# Side-chain swaps in a nanobody against a putative shufflon-specific DNA recombinase

The target was a putative shufflon-specific DNA recombinase from the Acinetobacter calcoaceticus/baumannii complex.

Target sequence: MQKPVKRGDAWRITVRYLGKRYTATRDTASECEQWAAKKLLELQSEQANPEPEKIHISFYALFEQYYQEEGRKMKSARLITQMLKCLKKNWGKLADESIHDLSPALVKQWRDKRLKQVKGATVIREMAMYSSVFDFARKELFLTKENPFKEISKPTAPPPRNQRIYQNHIDAVLAGLDYEWGKVPI

Starting nanobody, numbered sequentially: QVQLQESGGGLVQAGGSLRLSCAASGRTRIIALMGWFRQAPGKEREFVAAIAGFINRTYDADSVKGRFAISRDNAKNTVYLQMNSLKPEDTAVYYCAASNYLSSKYPEFSDGYWGQGTQVTVSS

A model of the two together, with the target as the first chain:
């Protein structure tokens, strides 16, 4: 029976079940204990009635299907094909792995890396496109109930030094977006 | 957890046609991909054709392109292989396979489910 442990201004608890560790951090010890009790019940229930195996599709194959069924009809069709061409470069091995392996933590890692390569507005646009792809998987293909791109904060755009000047810079960047998009992921 | 039963094999003269069927039972809702492989005596098992379970996507080996067509009936959890213009080289045991995984480029069945096979013999 694990007790909550204070970590800075928060509390942490660990549940051990069948040789695996599960951890949570909460604002109070009581919240940790509530989480642990619920987690243990979930693990015991899953052991008695294992969750069914999931249908898997790779991130790339899902994105291809999204293009074929929805994206090629959109004004942004060219941008979608460019994102597809760069998917392996931007996501590495994850492009070829199951969408169920793409956790919010991995999306956060991608976002933080991408912000070092391109502007925040570009990352916001890419996150919106990937979110649409996962909503397609959820709503049209019924392959998942989750969308990891909706669980991660969007980057904050830098405050404008002058709103008139800033808007002109945004318009210029958007006009050249295709060039920058194809250049950066390569 | 998925059982596959092939049917429709037999003896046919060169130039003839056969239709193979593969019925899936058990946990069929997890099937992302179904397909056919074949193995001639003394040869390695080779891919023939595959079809996705939830999208309109098919795959064909070059050796059967234009002669074989794969199709699916979701209500029956059954996949069909229509084999036309059969040649003696098509003589083999034909295996149905299913997988819970659809990859980007190639149909992959490495951790999949397999049927017992059905014999197809094409005589001269």
């Amino acid at each position: 029976m694990q007790k909550p442990v204070k970590r800075g201004d928060a509390w942490r608890i660990t549940v051990r079940y069948l040789g695996k560790r599960y951890t949570a951090t909460r604002d109070t010890a009581s919240e940790c204990e509530q989480w642990a009790a619920k987690k243990l019940l979930e693990l015991q229930s899953e052991q008695a009635n294992p969750e069914p195996e999931k249908i898997h599709i790779s991130f790339y194959a899902l994105f291809e299907q999204y293009y074929q069924e929805e994206g090629r009809k959109m004004k942004s069709a060219r941008l979608i094909t460019q994102m597809l061409k760069c998917l392996k470069k931007n996501w590495g091995k994850l492009a070829d792995e199951s969408i169920h392996d793409l956790s919010p933590a991995l999306v956060k890692q991608w976002r933080d890396k991408r912000l070092k390569q391109v502007k925040g507005a570009t990352v916001i646009r890419e996150m919106a496109m990937y979110s649409s792809v996962f909503d397609f998987a959820r709503k049209e293909l019924f392959l998942t109930k989750e969308n990891p791109f909706k669980e991660i904060s969007k980057p904050t755009a830098p405050p404008p030094r002058n709103q008139r000047i800033y808007q002109n810079h945004i318009d210029a960047v958007l006009a050249g977006l295709d060039y920058e998009w194809g250049k950066v992921p390569i | 957890q998925v059982q596959l039963q092939e049917s429709g094999g037999g003896l046919v003269q060169a130039g003839g046609s056969l239709r193979l069927s593969c019925a899936a039972s058990g946990r069929t809702r997890i099937i992302a991909l179904m397909g056919w492989f074949r193995q001639a005596p003394g040869k390695e098992r080779e891919f023939v054709a595959a079809i996705a379970g939830f999208i309109n996507r098919t795959y064909d080996a070059d050796s059967v392109k234009g002669r074989f067509a794969i199709s699916r009936d979701n209500a029956k959890n059954t996949v069909y292989l229509q084999m036309n213009s059969l040649k003696p080289e098509d003589t083999a045991v034909y295996y149905c396979a299913a997988s819970n995984y659809l990859s980007s480029k190639y149909p992959e069945f490495s951790d999949g489910y397999w049927g017992q096979g059905t014999q197809v013999t094409v005589s001269s």

All structures and outcomes here were computed predictions, and none was checked at the bench.

## CDR1 and the start of CDR3

The first design carried I31L in CDR1, where the binder's Ile31 only grazed target Ile55. Predicted binding worsened, and the nanobody could no longer be placed reliably on the target. So faint a contact hardly explained this; perhaps isoleucine's branching next to the backbone helped shape the loop. Ile31 stayed.

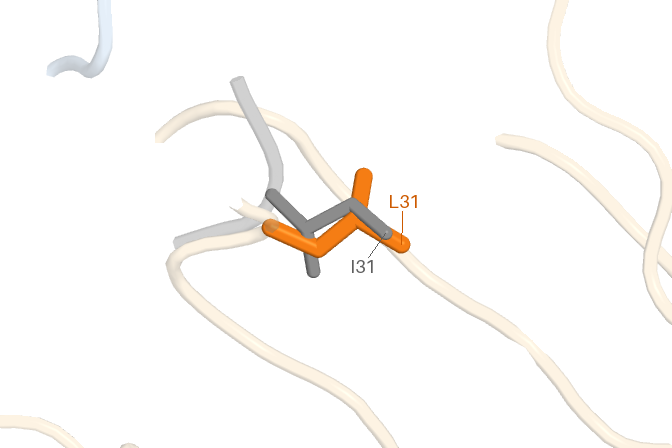
The I31L swap, with the old side chain gray and the new one orange; target residues, blue in other close-ups, are too distant to be drawn. Only one of the repeated predictions is pictured each time, with dashes for its possible hydrogen bonds; the text counts only contacts that most of the models share.

N100Q lengthened the binder's Asn100 in CDR3, whose backbone hydrogen-bonded to that of target His56. The computed verdict was that it made little difference. Gln100 kept the bond and added packing against His56, so a longer amide apparently fitted without offering any advantage. The swap was not kept.

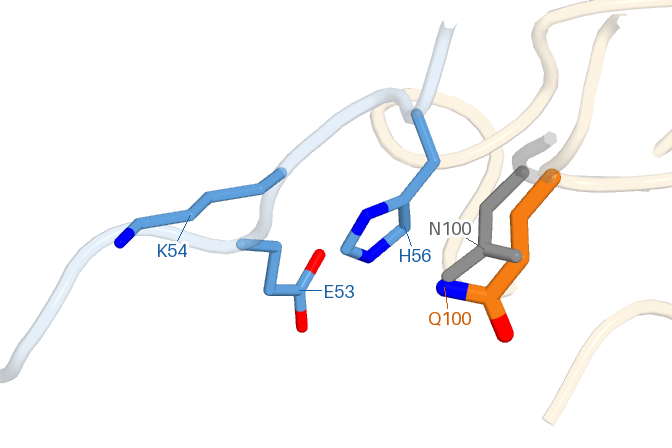
The N100Q swap beside target Glu53, Lys54 and His56.

Y101F removed the hydroxyl from the binder's Tyr101, which lay against target His56 and Ser98 and hydrogen-bonded to the backbone of Asp96 and Ser98. This variant was predicted to associate far more readily than the starting nanobody. Phe101 gave up those bonds but packed more broadly, against target His56, Ile57, Ser58, Glu97 and Ser98. A buried hydroxyl must shed water and meet strict bonding geometry, so the plain ring may have been freer to settle between the target's loops. This became the best design so far.

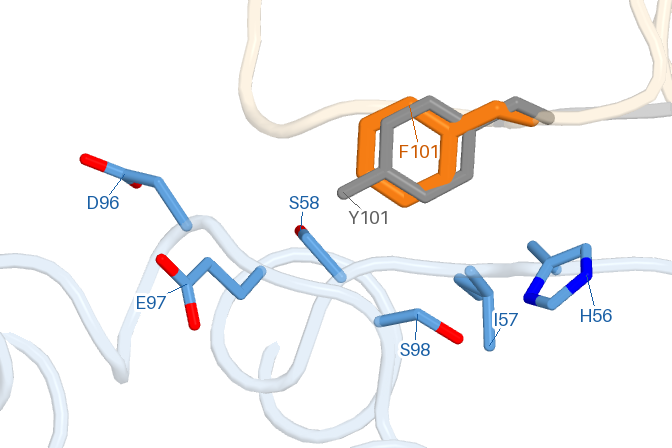
The Y101F swap among target His56, Ile57, Ser58, Asp96, Glu97 and Ser98.

## CDR2 and the target helix around Gln65

With Phe101 in place, R57I replaced the binder's Arg57, which formed a salt bridge with target Glu64. Judged against the best design so far, the modelled hold was far looser. Ile57 only brushed target Gln65, while the binder's Ser104 gained packing against target Ala61 and lost its backbone hydrogen bond to Ser58. The likely problem was that isoleucine had neither the reach nor the charge to pair with Glu64.

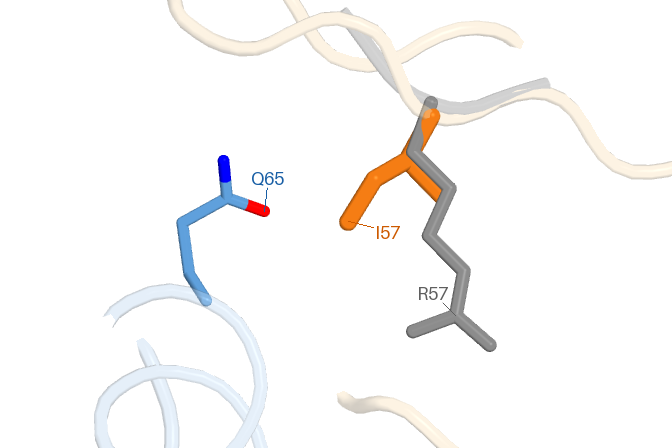
The R57I swap near target Gln65.

A52P and I55G came together. The binder's Ala52 had no consistent target contact, while its Ile55 rested against target Gln65 and Leu141. Predicted binding worsened sharply. Pro52 still made no lasting contact, and Gly55 merely skimmed target Gln65 and Glu69. The nanobody shifted, and its Phe101 lost packing against target Ile57 and Glu97. A rigid proline and a flexible glycine could each have reshaped CDR2, and their effects could not be separated.

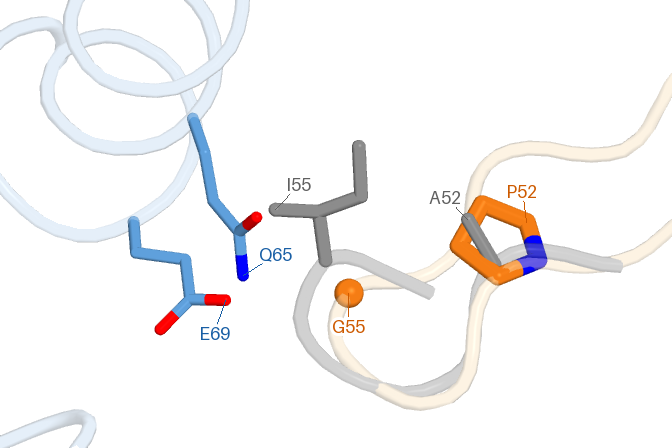
The A52P and I55G swaps with target Gln65 and Glu69.

I55V trimmed a carbon from that same binder Ile55, beside target Gln65 and Leu141. The computed verdict was unfavorable. Valine still packed against both residues, so the contacts did not explain the loss, although a less snug fit was possible.

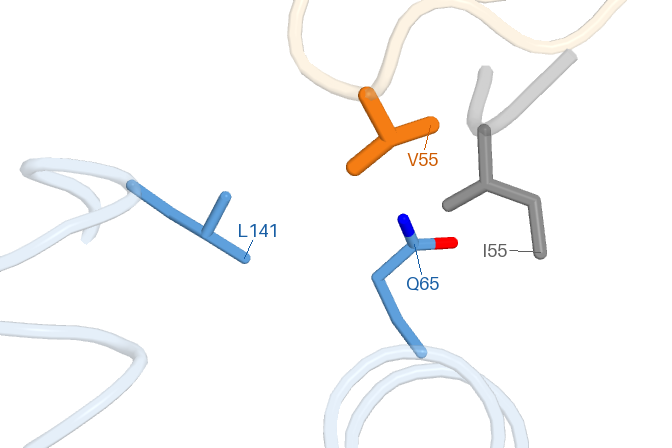
The I55V swap beside target Gln65 and Leu141.

## Around target residues 55 to 57

I31D put a negative charge in place of the binder's Ile31, which lightly touched target Ile55. The variant was predicted to associate far less readily than the best design so far, and no dependable bound arrangement emerged. Taken with the leucine result, this suggested that both the shape and the nonpolar character of isoleucine mattered here.

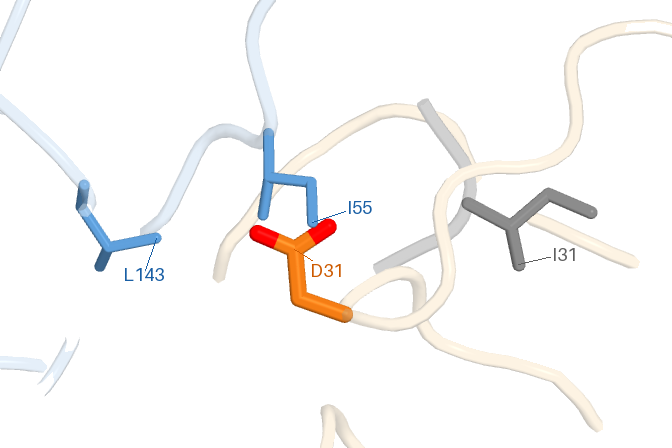
The I31D swap with target Ile55 and Leu143.

N100V replaced the binder's Asn100, the backbone partner of target His56. Against the best design so far, its predicted hold was far looser. The complex was too uncertain for contacts to be read. Since glutamine had been tolerated, valine's branching near the backbone or its lack of a polar group may have disturbed CDR3.

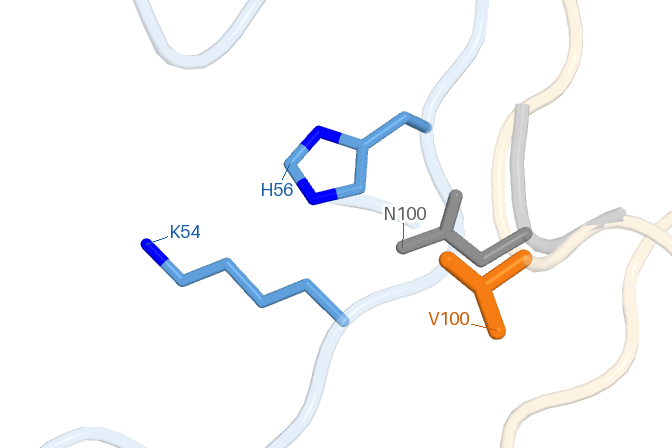
The N100V swap with target Lys54 and His56.

I55Y introduced an aromatic ring where the binder's Ile55 met target Gln65 and Leu141. Binding was computed to worsen. Tyr55 retained both partners and also reached target Ile57, so the contacts offered no clear reason. Touching more of the target had not made a better design, and Y101F remained the only swap carried forward.

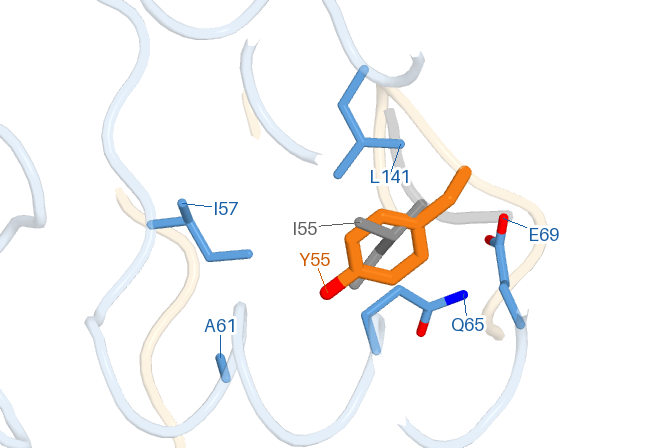
The I55Y swap among target Ile57, Ala61, Gln65, Glu69 and Leu141.

## CDR3 beside target Ser58 and Asp96

S103L enlarged the binder's Ser103, which made only glancing contact with target Ser58 and Ala61. The predicted verdict was strongly detrimental. Leu103 packed against target His56, Ser58 and Ser98 and made a backbone hydrogen bond to Ser58. However, the binder's Ser104 lost its own backbone bond to Ser58, and the binder's Arg27 lost a salt bridge with target Glu53. Making room for leucine seemed to cost more than its packing returned.

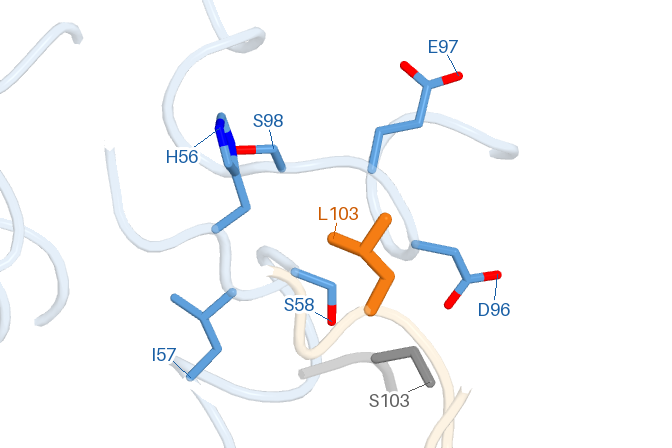
The S103L swap among target His56, Ile57, Ser58, Asp96, Glu97 and Ser98.

S103Y put a ring in place of the same serine, at the edge of target Ser58 and Ala61. This variant was expected to associate less readily than the best design so far. Tyr103 leaned against target Asp96, and the backbone bond from binder Ser104 to target Ser58 disappeared again. Bulk at position 103 probably nudged its neighbor out of place.

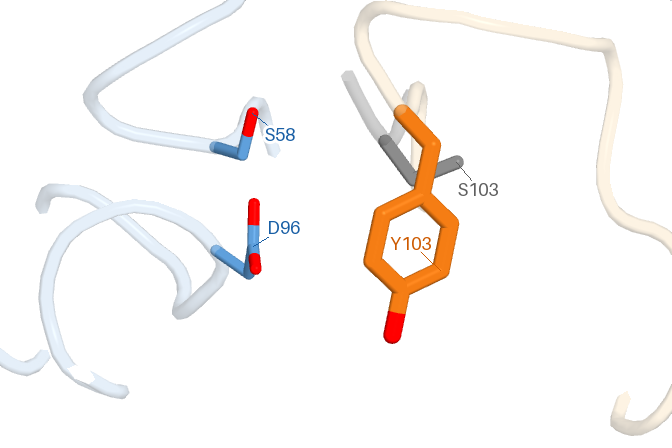
The S103Y swap beside target Ser58 and Asp96.

The next design combined I30G and F101D. The binder's Ile30 lay against target Glu53, and its Phe101 covered target His56, Ile57, Ser58, Glu97 and Ser98. Compared with the best design so far, the modelled hold was far looser, with no trustworthy placement on the target. Trading the ring for a negative charge near target Asp96 and Glu97 was a plausible cause, but losing the Ile30 side chain could also have contributed.

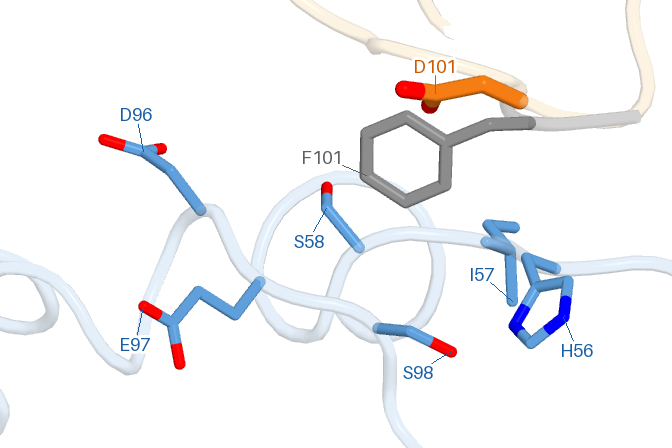
The F101D swap with target His56, Ile57, Ser58, Asp96, Glu97 and Ser98.

S104P changed the binder's Ser104, which packed against target Tyr60, hydrogen-bonded to Asp96 and bonded through its backbone to Ser58. Predicted binding weakened. Pro104 kept only the Tyr60 contact. Proline has neither a hydroxyl nor a backbone NH, which probably accounted for the missing bonds and the decline.

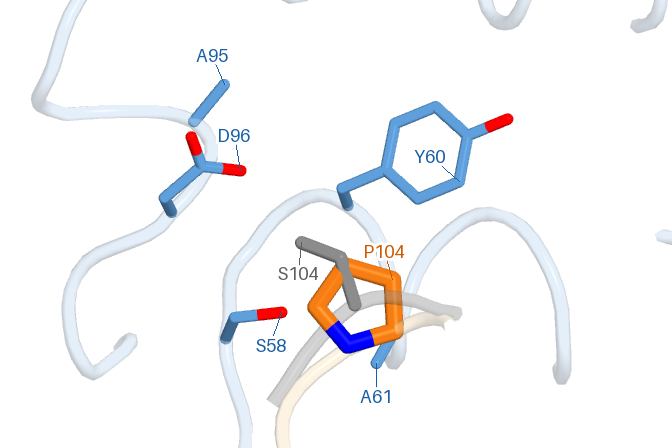
The S104P swap among target Ser58, Tyr60, Ala61, Ala95 and Asp96.

S103G removed the side chain of the binder's Ser103, which had just brushed target Ser58 and Ala61. The computed verdict was beneficial. Gly103 touched the same residues just as lightly, but the nanobody shifted on the target. The local contacts did not explain the gain; glycine's small size and backbone freedom may have let CDR3 sit more comfortably. S103G joined Y101F in the best design so far.

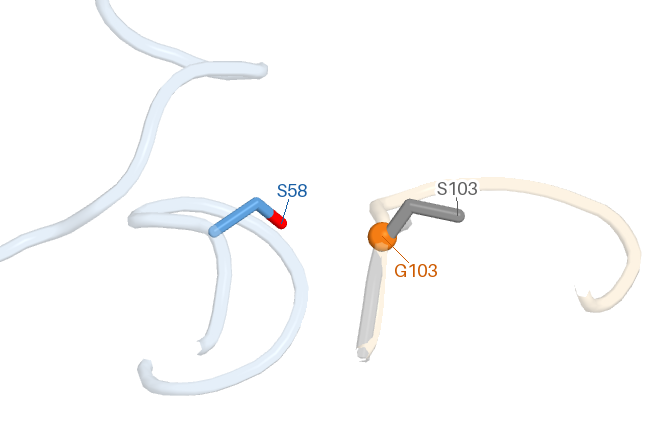
The S103G swap next to target Ser58.

## The charged edges and the patch under CDR2

I30R was paired with I55G, replacing the binder isoleucines that packed against target Glu53 and against target Gln65 and Leu141, respectively. The variant was predicted to associate more readily than the best design so far. Arg30 kept the Glu53 packing and added a salt bridge, while Gly55 only grazed target Gln65, Glu69 and Leu141.

The nanobody shifted again. Its Phe54 gained packing against target Gln65 and Leu141 plus a backbone hydrogen bond to Gln65, and its Asn100 lost the backbone bond to target His56. The charge pair may have helped, as may Phe54 taking over the former partners of binder Ile55, but neither swap was tested alone. Both were carried forward.

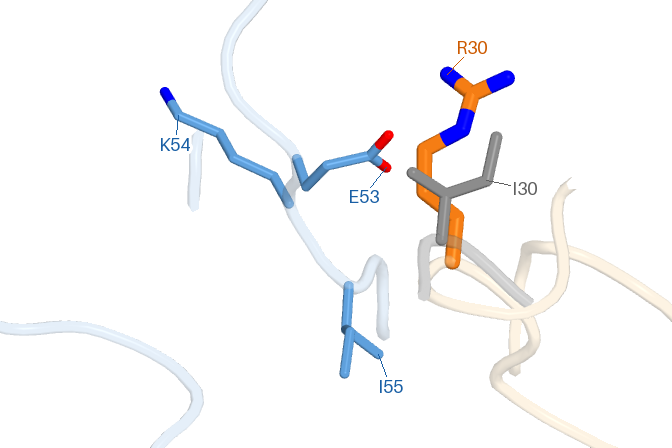
The I30R swap beside target Glu53, Lys54 and Ile55.

R57T shortened the binder's Arg57, which by now paired with target Glu64, lay along Gln65 and Gln68, and made a backbone hydrogen bond to Glu69. Judged against the best design so far, the predicted hold was far looser. Thr57 packed against Gln65 and hydrogen-bonded to Glu69, but no longer engaged Glu64 or Gln68. With nonpolar and polar replacements both faring badly, arginine's length and charge looked like the important features.

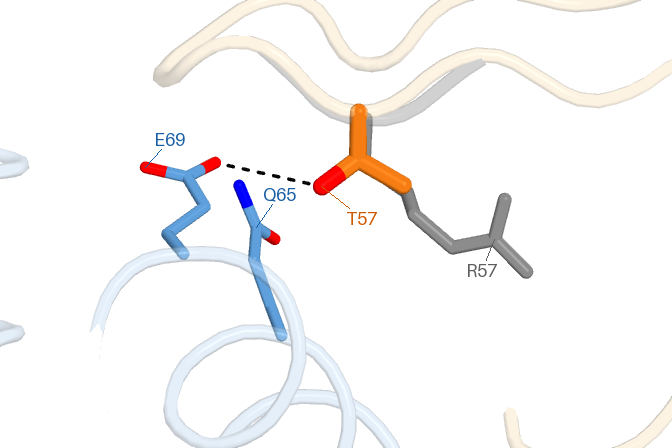
The R57T swap with target Gln65 and Glu69.

K105D reversed the charge of the binder's Lys105, a CDR3 residue with no persistent target contact. Modelled binding worsened. Asp105 formed a salt bridge with target Lys88, but the one between binder Arg30 and target Glu53 was lost. The new pair may have come at the expense of a more useful one, and Lys105 stayed.

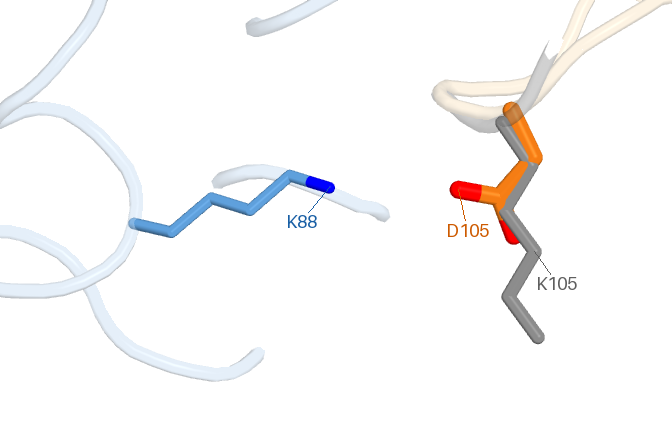
The K105D swap near target Lys88.

F54L replaced the binder's Phe54, which nestled against target Ile55, Ile57, Gln65, Leu141 and Leu143 and hydrogen-bonded through its backbone to Gln65. The computed verdict was strongly detrimental. Leu54 reached only Leu143. The binder's Asn56 lost its backbone bond to target Glu69, and the binder's Arg57 packed against target Glu64 instead of Gln65 and Gln68. Leucine was probably too small to span this largely hydrophobic patch and steady the rest of CDR2.

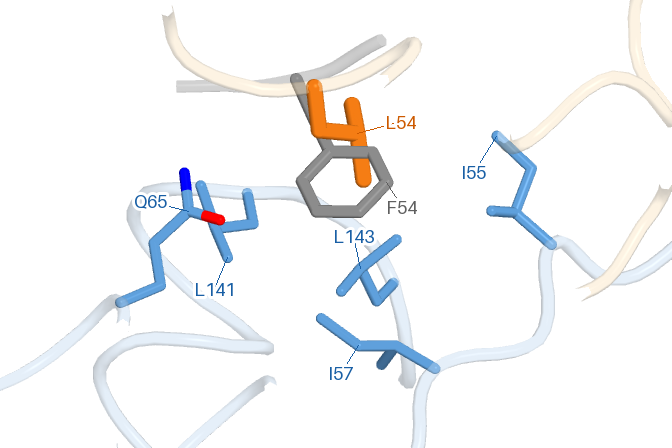
The F54L swap among target Ile55, Ile57, Gln65, Leu141 and Leu143.

## The whole interface

The best design overall carried I30R, I55G, Y101F and S103G. It was predicted to bind far better than the starting nanobody, and its interface was modelled with confidence.

Final sequence: QVQLQESGGGLVQAGGSLRLSCAASGRTRRIALMGWFRQAPGKEREFVAAIAGFGNRTYDADSVKGRFAISRDNAKNTVYLQMNSLKPEDTAVYYCAASNFLGSKYPEFSDGYWGQGTQVTVSS

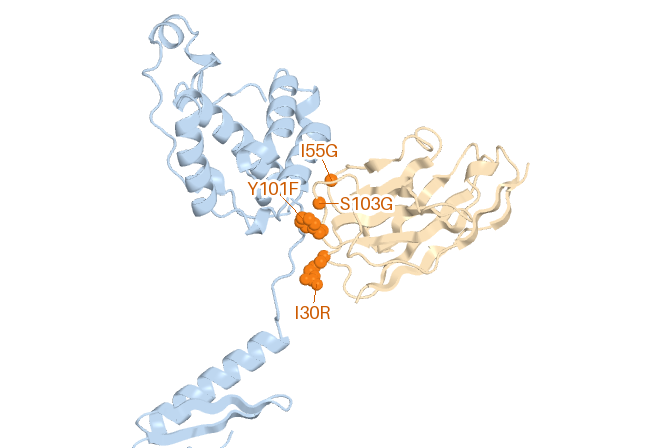
The final complex, with the target pale blue, the binder pale orange and the side chains that differ from the start as orange spheres.

The predictions favored a binder anchored by phenylalanines: Phe54 on the patch formed by target Ile55, Ile57, Leu141 and Leu143, and Phe101 against target His56 through Ser58 and Ser98. They also favored long, positive side chains facing the target's glutamates, most clearly Arg57 at Glu64, with Arg27 and Arg30 meeting Glu53.

In CDR3, the favored arrangement paired the backbone of binder Leu102 with target His56 and Ser58, and left binder Ser104 free to hydrogen-bond with target Ser58, Ala95 and Asp96. The supporting binder positions did best with glycine at 103, an amide at 100 and isoleucine at 31. Glycine at 55 was favored only in a design that also had Arg30 and Gly103.

The predictions argued against bulk at binder position 103, proline at 104, leucine at 54, a short neutral residue at 57, and aspartate at 31 or 105. Added contacts tended not to pay when they displaced the salt bridges to target Glu53 or the backbone bond from binder Ser104 to target Ser58.